Substitutions in a nanobody against the DsbD N-terminal domain

Our target was a thiol:disulfide interchange protein DsbD N-terminal domain-containing protein from Bacteroidota.

Target sequence: MIFRYVCIIFSVLHAIGQTPVLWKASTQYLNSNHALTFTFEAEIAPGWHMYSQHLKADGPVPTHFDFSKCPGFIALTGLPEEIGIQREFVPAFGDTLLVFHNRARFIQSATASVLKPFSFDVAIDYMLCNERMCLPPKTEIVHVKSPVK

Starting nanobody, numbered sequentially along the chain: QVQLVESGGGSVQAGGSLRLSCAASGKTSSLLTVGWFRQAPGKEREGVAALLRFIPFRYYADSVKGRFTVSLDNAKNTVYLQMNSLKPEDTALYYCAAATELLLDAGIAEYYDYWGQGTQVTVSA

Co-folded model of the target and the binder:
């Protein structure tokens, strides 16, 4: 019974050939409206994992956010906070790494010096691996905008 | 569409060094993993070392760690295997292999798409 369901799922995933991740971005003003957060969320397919922004240089490609298009009236506060990170021994690298399974959330705090509509792109560099292989490093462009009134 | 040519094999006394070269030609831009394998007479082929494109990850078999180093010369499309402190048990036919995937299990021969003809390494006691 269980083995039949597993075989069907694998066959469908290979037939589609889709990248095993979906990215979303959202913006939320906090109570003061001058403080805000940008949330970036990756839904990661079973069996795959993604890496923390904070890895050693000798390992897989860490996740990296390029905010260079962020408007000047928005000041970023620190680095994105990582939600759902796990410490895990990864045999292929012979080390304990910081990884995400299933879902990765990155929360960037910011402040706006003026309250006006905005829209910009954020480039996200990342790498996905499973037990056997990695996909080549990829860049996802996500669109960030002010919340709708 | 990809050709791999090994060179640099030969005979050496135990404790000596050799440097193997693997020159790649053809559609090399599709290659994401390059590995070295070896096969001694009567034994199964085994992974020795490998390098991956895009990340500084290097695979080494436990038997060669600290003695062998794999490296890449992009300008020449050539991968090297520097073999130091050679032992008689390193005697084997050495193959270069390449794959179009970034292999984490880089010592598994079945995952490699292209193979060279091999170069003999003989280490005498």
């Amino acid at each position: 019974m269980i083995f039949r369901y597993v075989c069907i799922i694998f066959s469908v995933l290979h037939a589609i050939g889709q990248t095993p991740v979906l990215w979303k971005a959202s913006t939320q003003y906090l109570n003061s409206n001058h403080a805000l957060t940008f949330t970036f969320e990756a839904e990661i397919a079973p069996g795959w994992h993604m890496y923390s922004q904070h890895l050693k240089a000798d390992g897989p490609v860490p996740t990296h956010f390029d905010f260079s298009k962020c408007p000047g009236f928005i000041a970023l506060t620190g680095l994105p906070e990582e939600i759902g990170i796990q410490r895990e021994f990864v045999p292929a690298f012979g080390d304990t790494l910081l990884v995400f399974h299933n879902r990765a959330r990155f929360i960037q705090s910011a402040t706006a010096s003026v309250l006006k509509p905005f829209s910009f792109d954020v480039a996200i560099d990342y790498m996905l691996c499973n037990e056997r292989m990695c996909l080549p490093p990829k860049t996802e462009i996500v669109h960030v905008k002010s919340p709708v009134k | 569409q990809v050709q791999l040519v090994e060179s640099g094999g030969g005979s050496v006394q135990a404790g000596g060094s050799l440097r193997l070269s693997c020159a790649a030609s053809g559609k090399t831009s599709s290659l994401l993993t390059v590995g070295w394998f070896r096969q001694a007479p009567g034994k199964e082929r085994e992974g020795v070392a490998a390098l991956l494109r895009f990340i500084p990850f290097r695979y080494y078999a436990d038997s060669v760690k600290g003695r062998f180093t794999v490296s890449l010369d992009n300008a020449k499309n050539t991968v090297y295997l520097q073999m130091n402190s050679l032992k008689p048990e390193d005697t084997a036919l050495y193959y270069c292999a390449a794959a179009t995937e970034l292999l984490l299990d880089a010592g598994i021969a079945e995952y490699y798409d292209y193979w060279g003809q091999g170069t003999q390494v003989t280490v005498s006691a």

All the structures and binding effects here were computed, and it would take experiments to confirm them.

We began with E101S, in the nanobody's CDR3 loop. Glu101 formed a salt bridge with the target's Arg132 and rested against its Met133. The variant was predicted to bind worse than the starting design, which remained the incumbent, our best so far. Serine only grazed Met133, and the salt bridge was gone, presumably because a short, neutral side chain could not replace that charge pairing.

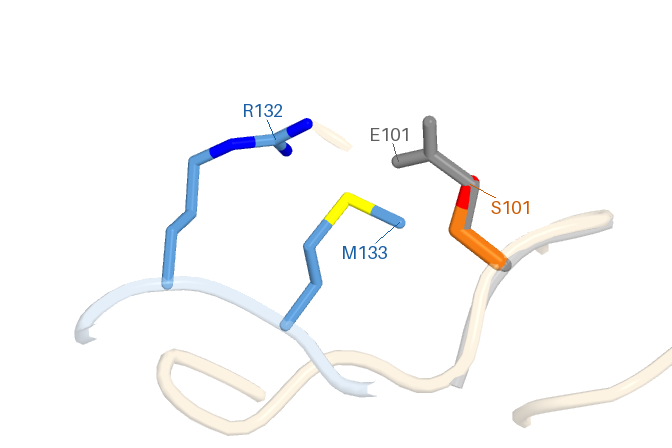
E101S beside Arg132 and Met133, with the old side chain gray, the new one orange and target residues blue. These views use one predicted model apiece and draw its polar contacts as dashes; the description keeps to bonds found in a majority of the models.

Round two took us to CDR2 with F54P. The ring of Phe54 lay against the target's Pro136 and Pro137. This substitution was predicted to diminish binding sharply, and we set it aside. The model could not place the nanobody reliably. Proline offers less surface and restricts the backbone, so it may have both uncovered that patch and distorted the loop.

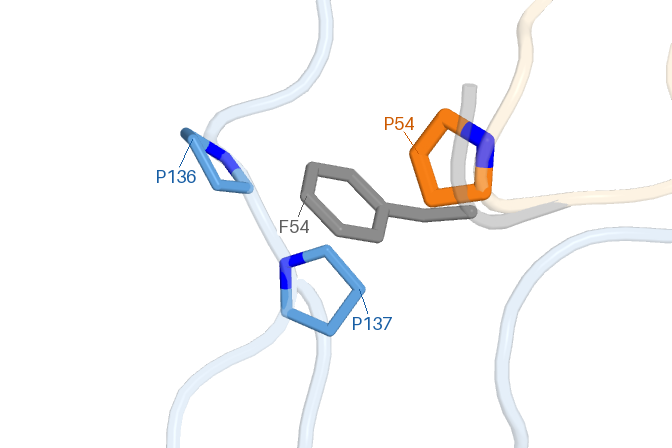
F54P with the target's Pro136 and Pro137.

Back in CDR3 came D105W, where the aspartate only brushed the target's Glu131 and Arg132. The design was predicted to bind far worse and was dropped. No dependable binding arrangement emerged, so we can only guess that the large, rigid indole did not fit.

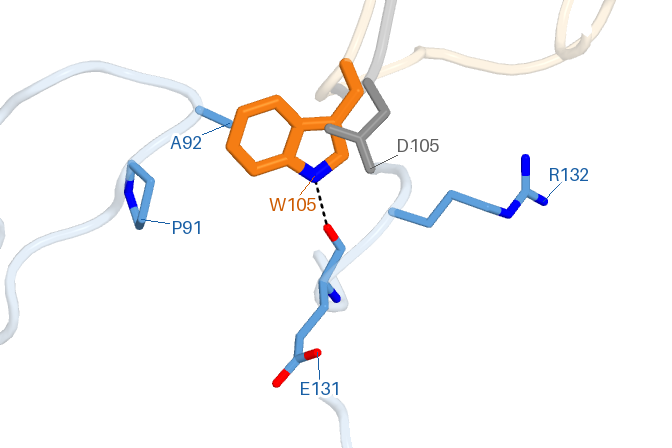
D105W near the target's Pro91, Ala92, Glu131 and Arg132.

Next door, we tried L104I. Leu104 nestled among the target's Ala92, Phe93, Arg132, Met133 and Cys134, with a main-chain hydrogen bond to Arg132. Predicted binding was essentially unchanged, so leucine stayed. Isoleucine preserved all these contacts and also touched Glu131, suggesting that the site accepted either shape of a medium-sized hydrophobic residue.

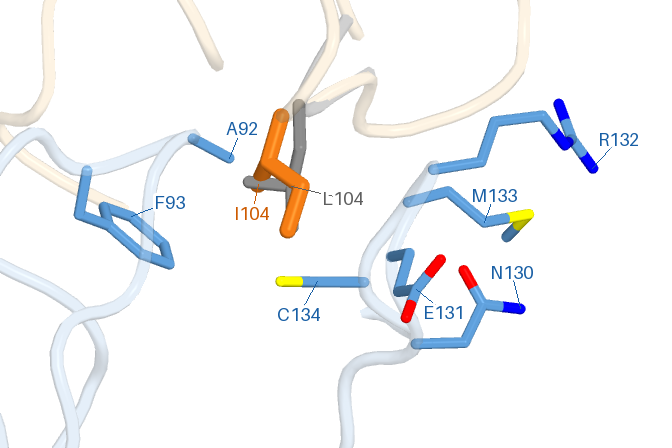
L104I among the target's Ala92, Phe93 and Asn130 through Cys134.

Round five, D105T, returned to the aspartate at the fringe of the target's Glu131 and Arg132. Threonine was predicted to boost binding, and this design became the incumbent. Thr105 made a backbone-to-backbone hydrogen bond with Arg132. Notice that the side chain took no part in that bond. Removing a negative charge near Glu131 may simply have let the main chain settle closer.

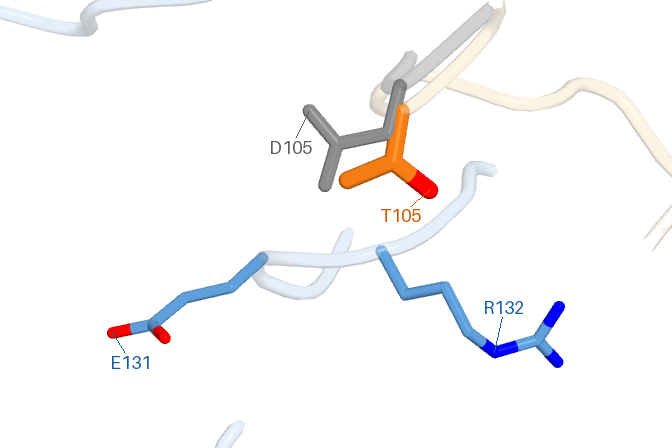
D105T alongside the target's Glu131 and Arg132.

Then came R53I in CDR2, at an arginine with no lasting contact with the target. The variant was predicted to bind worse than the incumbent, and we kept Arg53. Isoleucine made no consistent contact either, so the interface did not explain the loss.

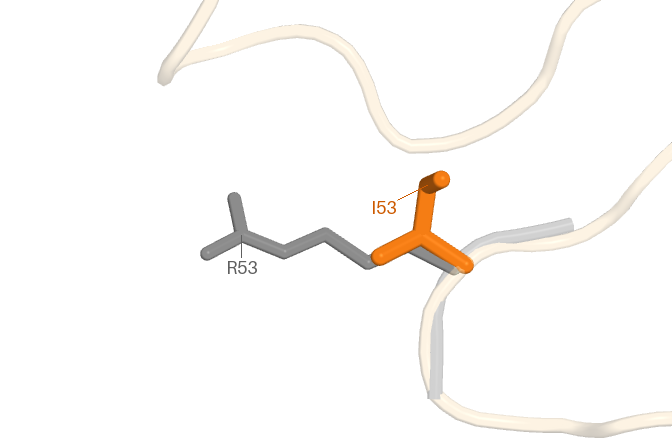
R53I, with no target residue close enough to be drawn.

In round seven the substitution was P56R, at a CDR2 proline that sat against the target's Asp58. This design was predicted to bind better and took over as incumbent, carrying Thr105 with it. Arg56 still leaned on Asp58. A positive charge beside an acidic residue plausibly helped, although no salt bridge appeared, and freeing the backbone from proline could also have mattered.

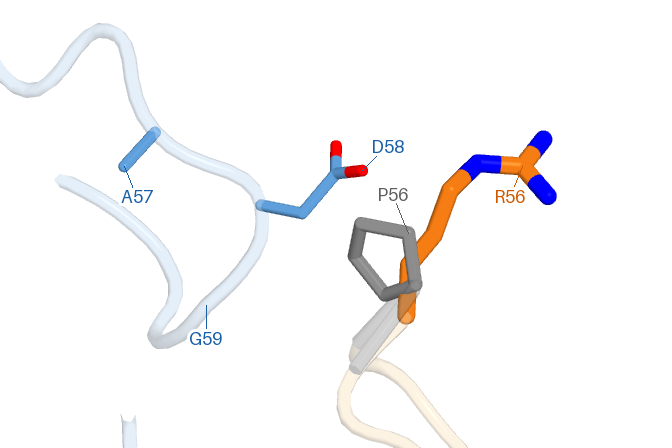
P56R next to the target's Ala57, Asp58 and Gly59.

On that new background came F54P again, replacing the ring that covered the target's Pro136 and Pro137. The prediction was for much worse binding, and Phe54 stayed. This time we could see some detail: proline reached Pro137 but not Pro136. Meanwhile, the nanobody's Ile55 lost touch with the target's Pro60, and its Thr105 no longer nestled against Arg132. The disturbance seemed to spread from one loop to the other.

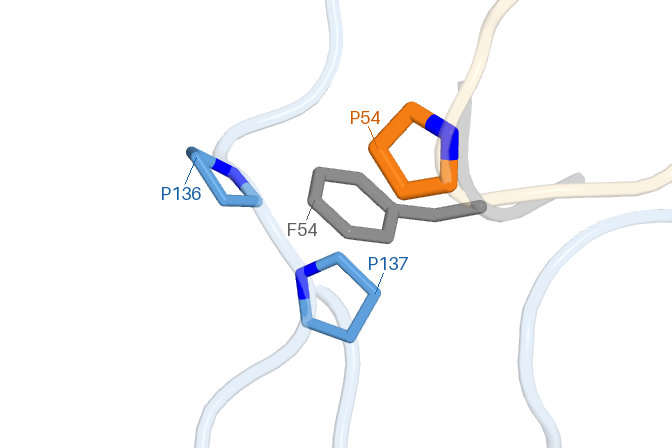
F54P in the Arg56 background, with the target's Pro136 and Pro137.

Round nine was E101W, at the glutamate that paired with the target's Arg132 and touched Met133. Tryptophan was predicted to diminish binding severely and was not retained. The position of the nanobody on the target became uncertain. Like serine, tryptophan could not supply the negative charge, and its bulk probably added to the trouble.

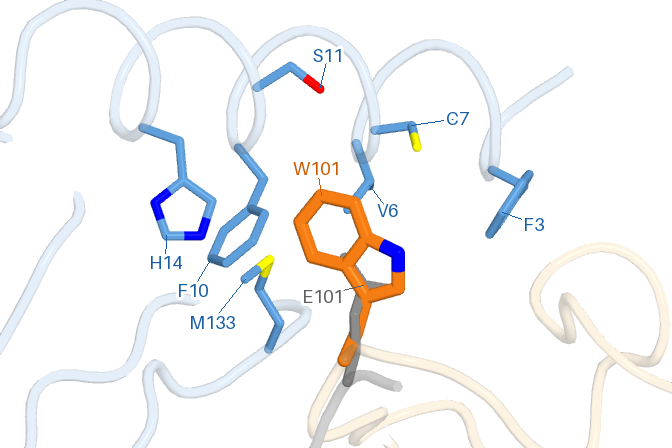
E101W with target residues including Phe3, Phe10, His14 and Met133.

Further along CDR3 we came to Y111M. Tyr111 also lay against the target's Arg132. The variant was predicted to bind far worse, leaving the incumbent in place. Methionine still touched Arg132, but the salt bridge between that arginine and the nanobody's Glu101 disappeared. A reasonable inference is that the aromatic ring had held the arginine in position for its partner.

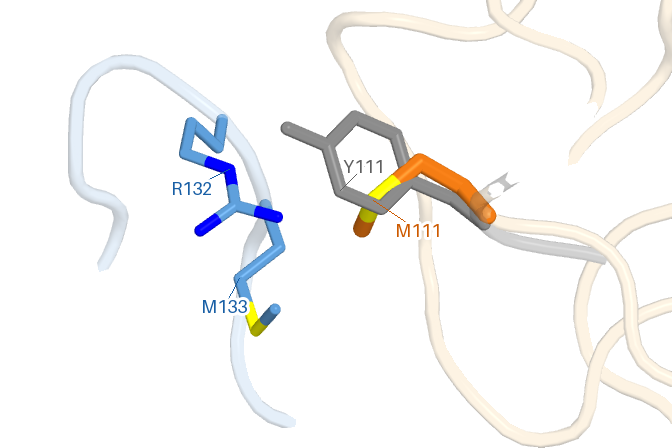
Y111M beside the target's Arg132 and Met133.

Round eleven brought L104E, at the leucine lodged between the target's Ala92 and Phe93 and its stretch from Arg132 to Cys134. Predicted binding diminished steeply, so we held on to leucine. The model found no trustworthy way to dock this variant. Burying a carboxylate among mostly nonpolar neighbors is costly, which would explain why isoleucine was tolerated here and glutamate was not.

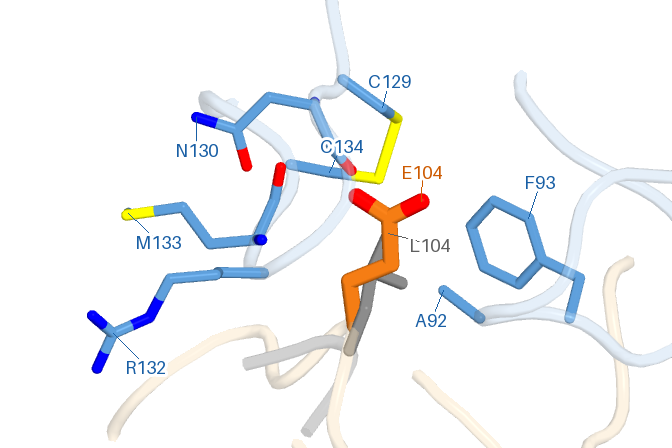
L104E with the target's Ala92, Phe93, Arg132, Met133 and Cys134.

We moved back to CDR2 for I55L, where isoleucine contacted the target's Pro60, Phe93 and Met127. Leucine was predicted to bind worse and was passed over. It touched the very same residues, so the contacts alone gave no explanation. Perhaps isoleucine's branch close to the backbone made for a snugger fit.

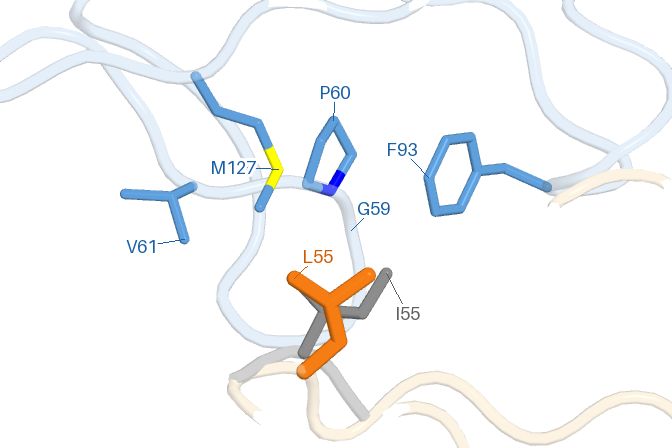
I55L among target residues including Pro60, Phe93 and Met127.

Round thirteen was L102M in CDR3. Leu102 rested on the target's Cys134 and shared a backbone hydrogen bond with it. The substitution was predicted to boost binding, and Met102 joined Arg56 and Thr105 in a new incumbent. Methionine kept those interactions and extended to Pro136. Its longer, flexible side chain likely covered nonpolar surface that leucine could not reach.

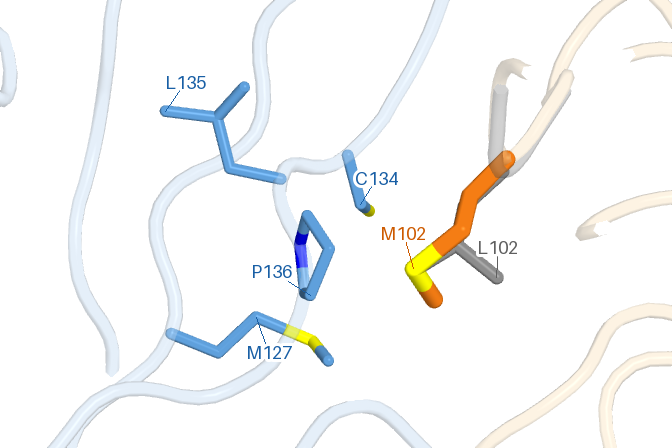
L102M with the target's Met127, Cys134, Leu135 and Pro136.

R53I then came up again, with Arg53 still making no persistent contact with the target. Against this incumbent it was predicted to bind far worse, and the arginine stayed. Once more, isoleucine showed no contact that could account for the result. Arg53 might have supported the shape of CDR2 or contributed a useful charge from a distance, but that is conjecture.

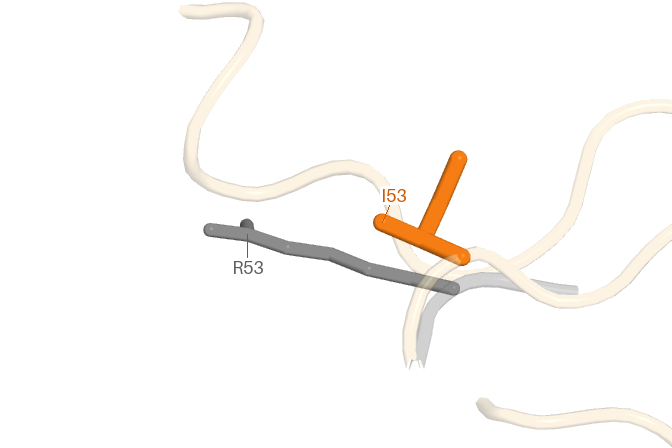
R53I in the Met102 background, with no target residue near enough to be shown.

In round fifteen we looked at T105L. Thr105 lay against the target's Arg132 and hydrogen-bonded to it through the backbone. The variant was predicted to bind about as well, so threonine remained. Leucine kept both interactions. The threonine hydroxyl thus seemed dispensable, and the earlier gain more likely came from replacing aspartate with something uncharged and of moderate size.

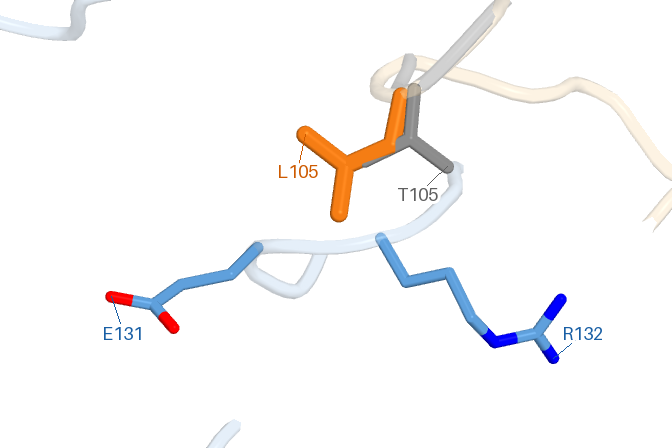
T105L near the target's Glu131 and Arg132.

Round sixteen tried F54L, at the phenylalanine over the target's Pro136 and Pro137. This made little difference to predicted binding, and the incumbent stood. Leucine reached both prolines, and the nanobody's Ile55 picked up a contact with the target's Gly59. Evidently an aromatic ring was optional, provided the residue covered the patch without proline's backbone constraint.

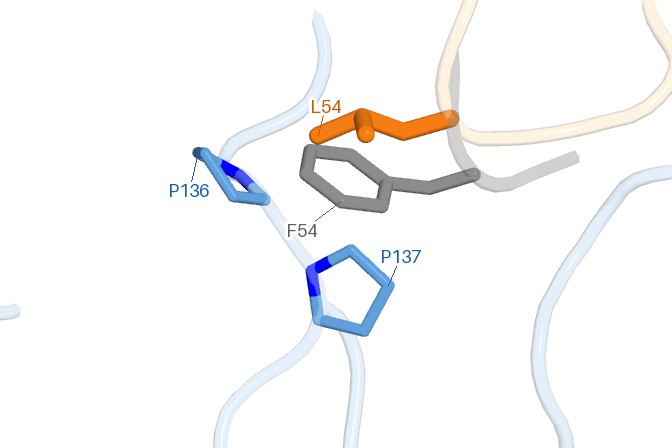
F54L against the target's Pro136 and Pro137.

The best design overall was therefore the one from round thirteen, P56R/L102M/D105T. It was predicted to bind far better than the starting nanobody, and its interface was modelled with confidence.

Final sequence: QVQLVESGGGSVQAGGSLRLSCAASGKTSSLLTVGWFRQAPGKEREGVAALLRFIRFRYYADSVKGRFTVSLDNAKNTVYLQMNSLKPEDTALYYCAAATEMLLTAGIAEYYDYWGQGTQVTVSA

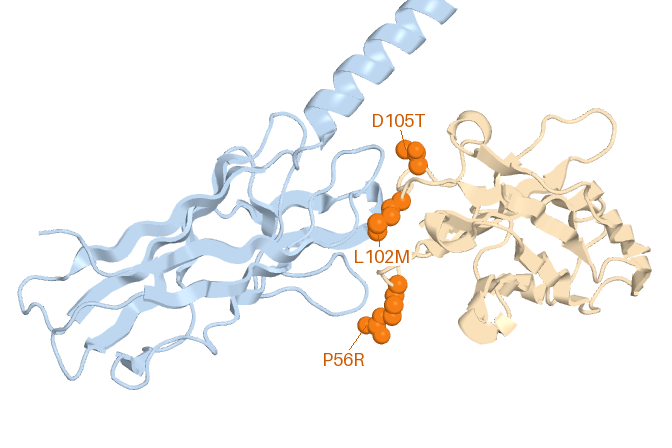
The whole final complex, with the target pale blue, the nanobody pale orange and the side chains that differ from the start as orange spheres.

So what does this target want? The predictions favor a CDR3 that runs along the target's Arg132 to Cys134, making backbone hydrogen bonds from nanobody positions 102, 104 and 105. They favor a negative charge at 101 to pair with Arg132, backed by the tyrosine ring at 111. Methionine was preferred at 102 for its reach, leucine or isoleucine at 104, and an uncharged, moderately sized residue such as threonine or leucine at 105.

In CDR2, the predictions favor phenylalanine or leucine at 54 over the target's proline pair, isoleucine at 55 against Phe93 and Met127, and arginine at 56 beside Asp58. The nanobody's Phe57 also lay on Ala92 and Phe93, though it was never varied. The predictions argue against proline at 54, a negative charge at 104, tryptophan at 105, and giving up Glu101 or Tyr111. They also favor keeping Arg53, a reminder that a residue can matter without steadily touching the target.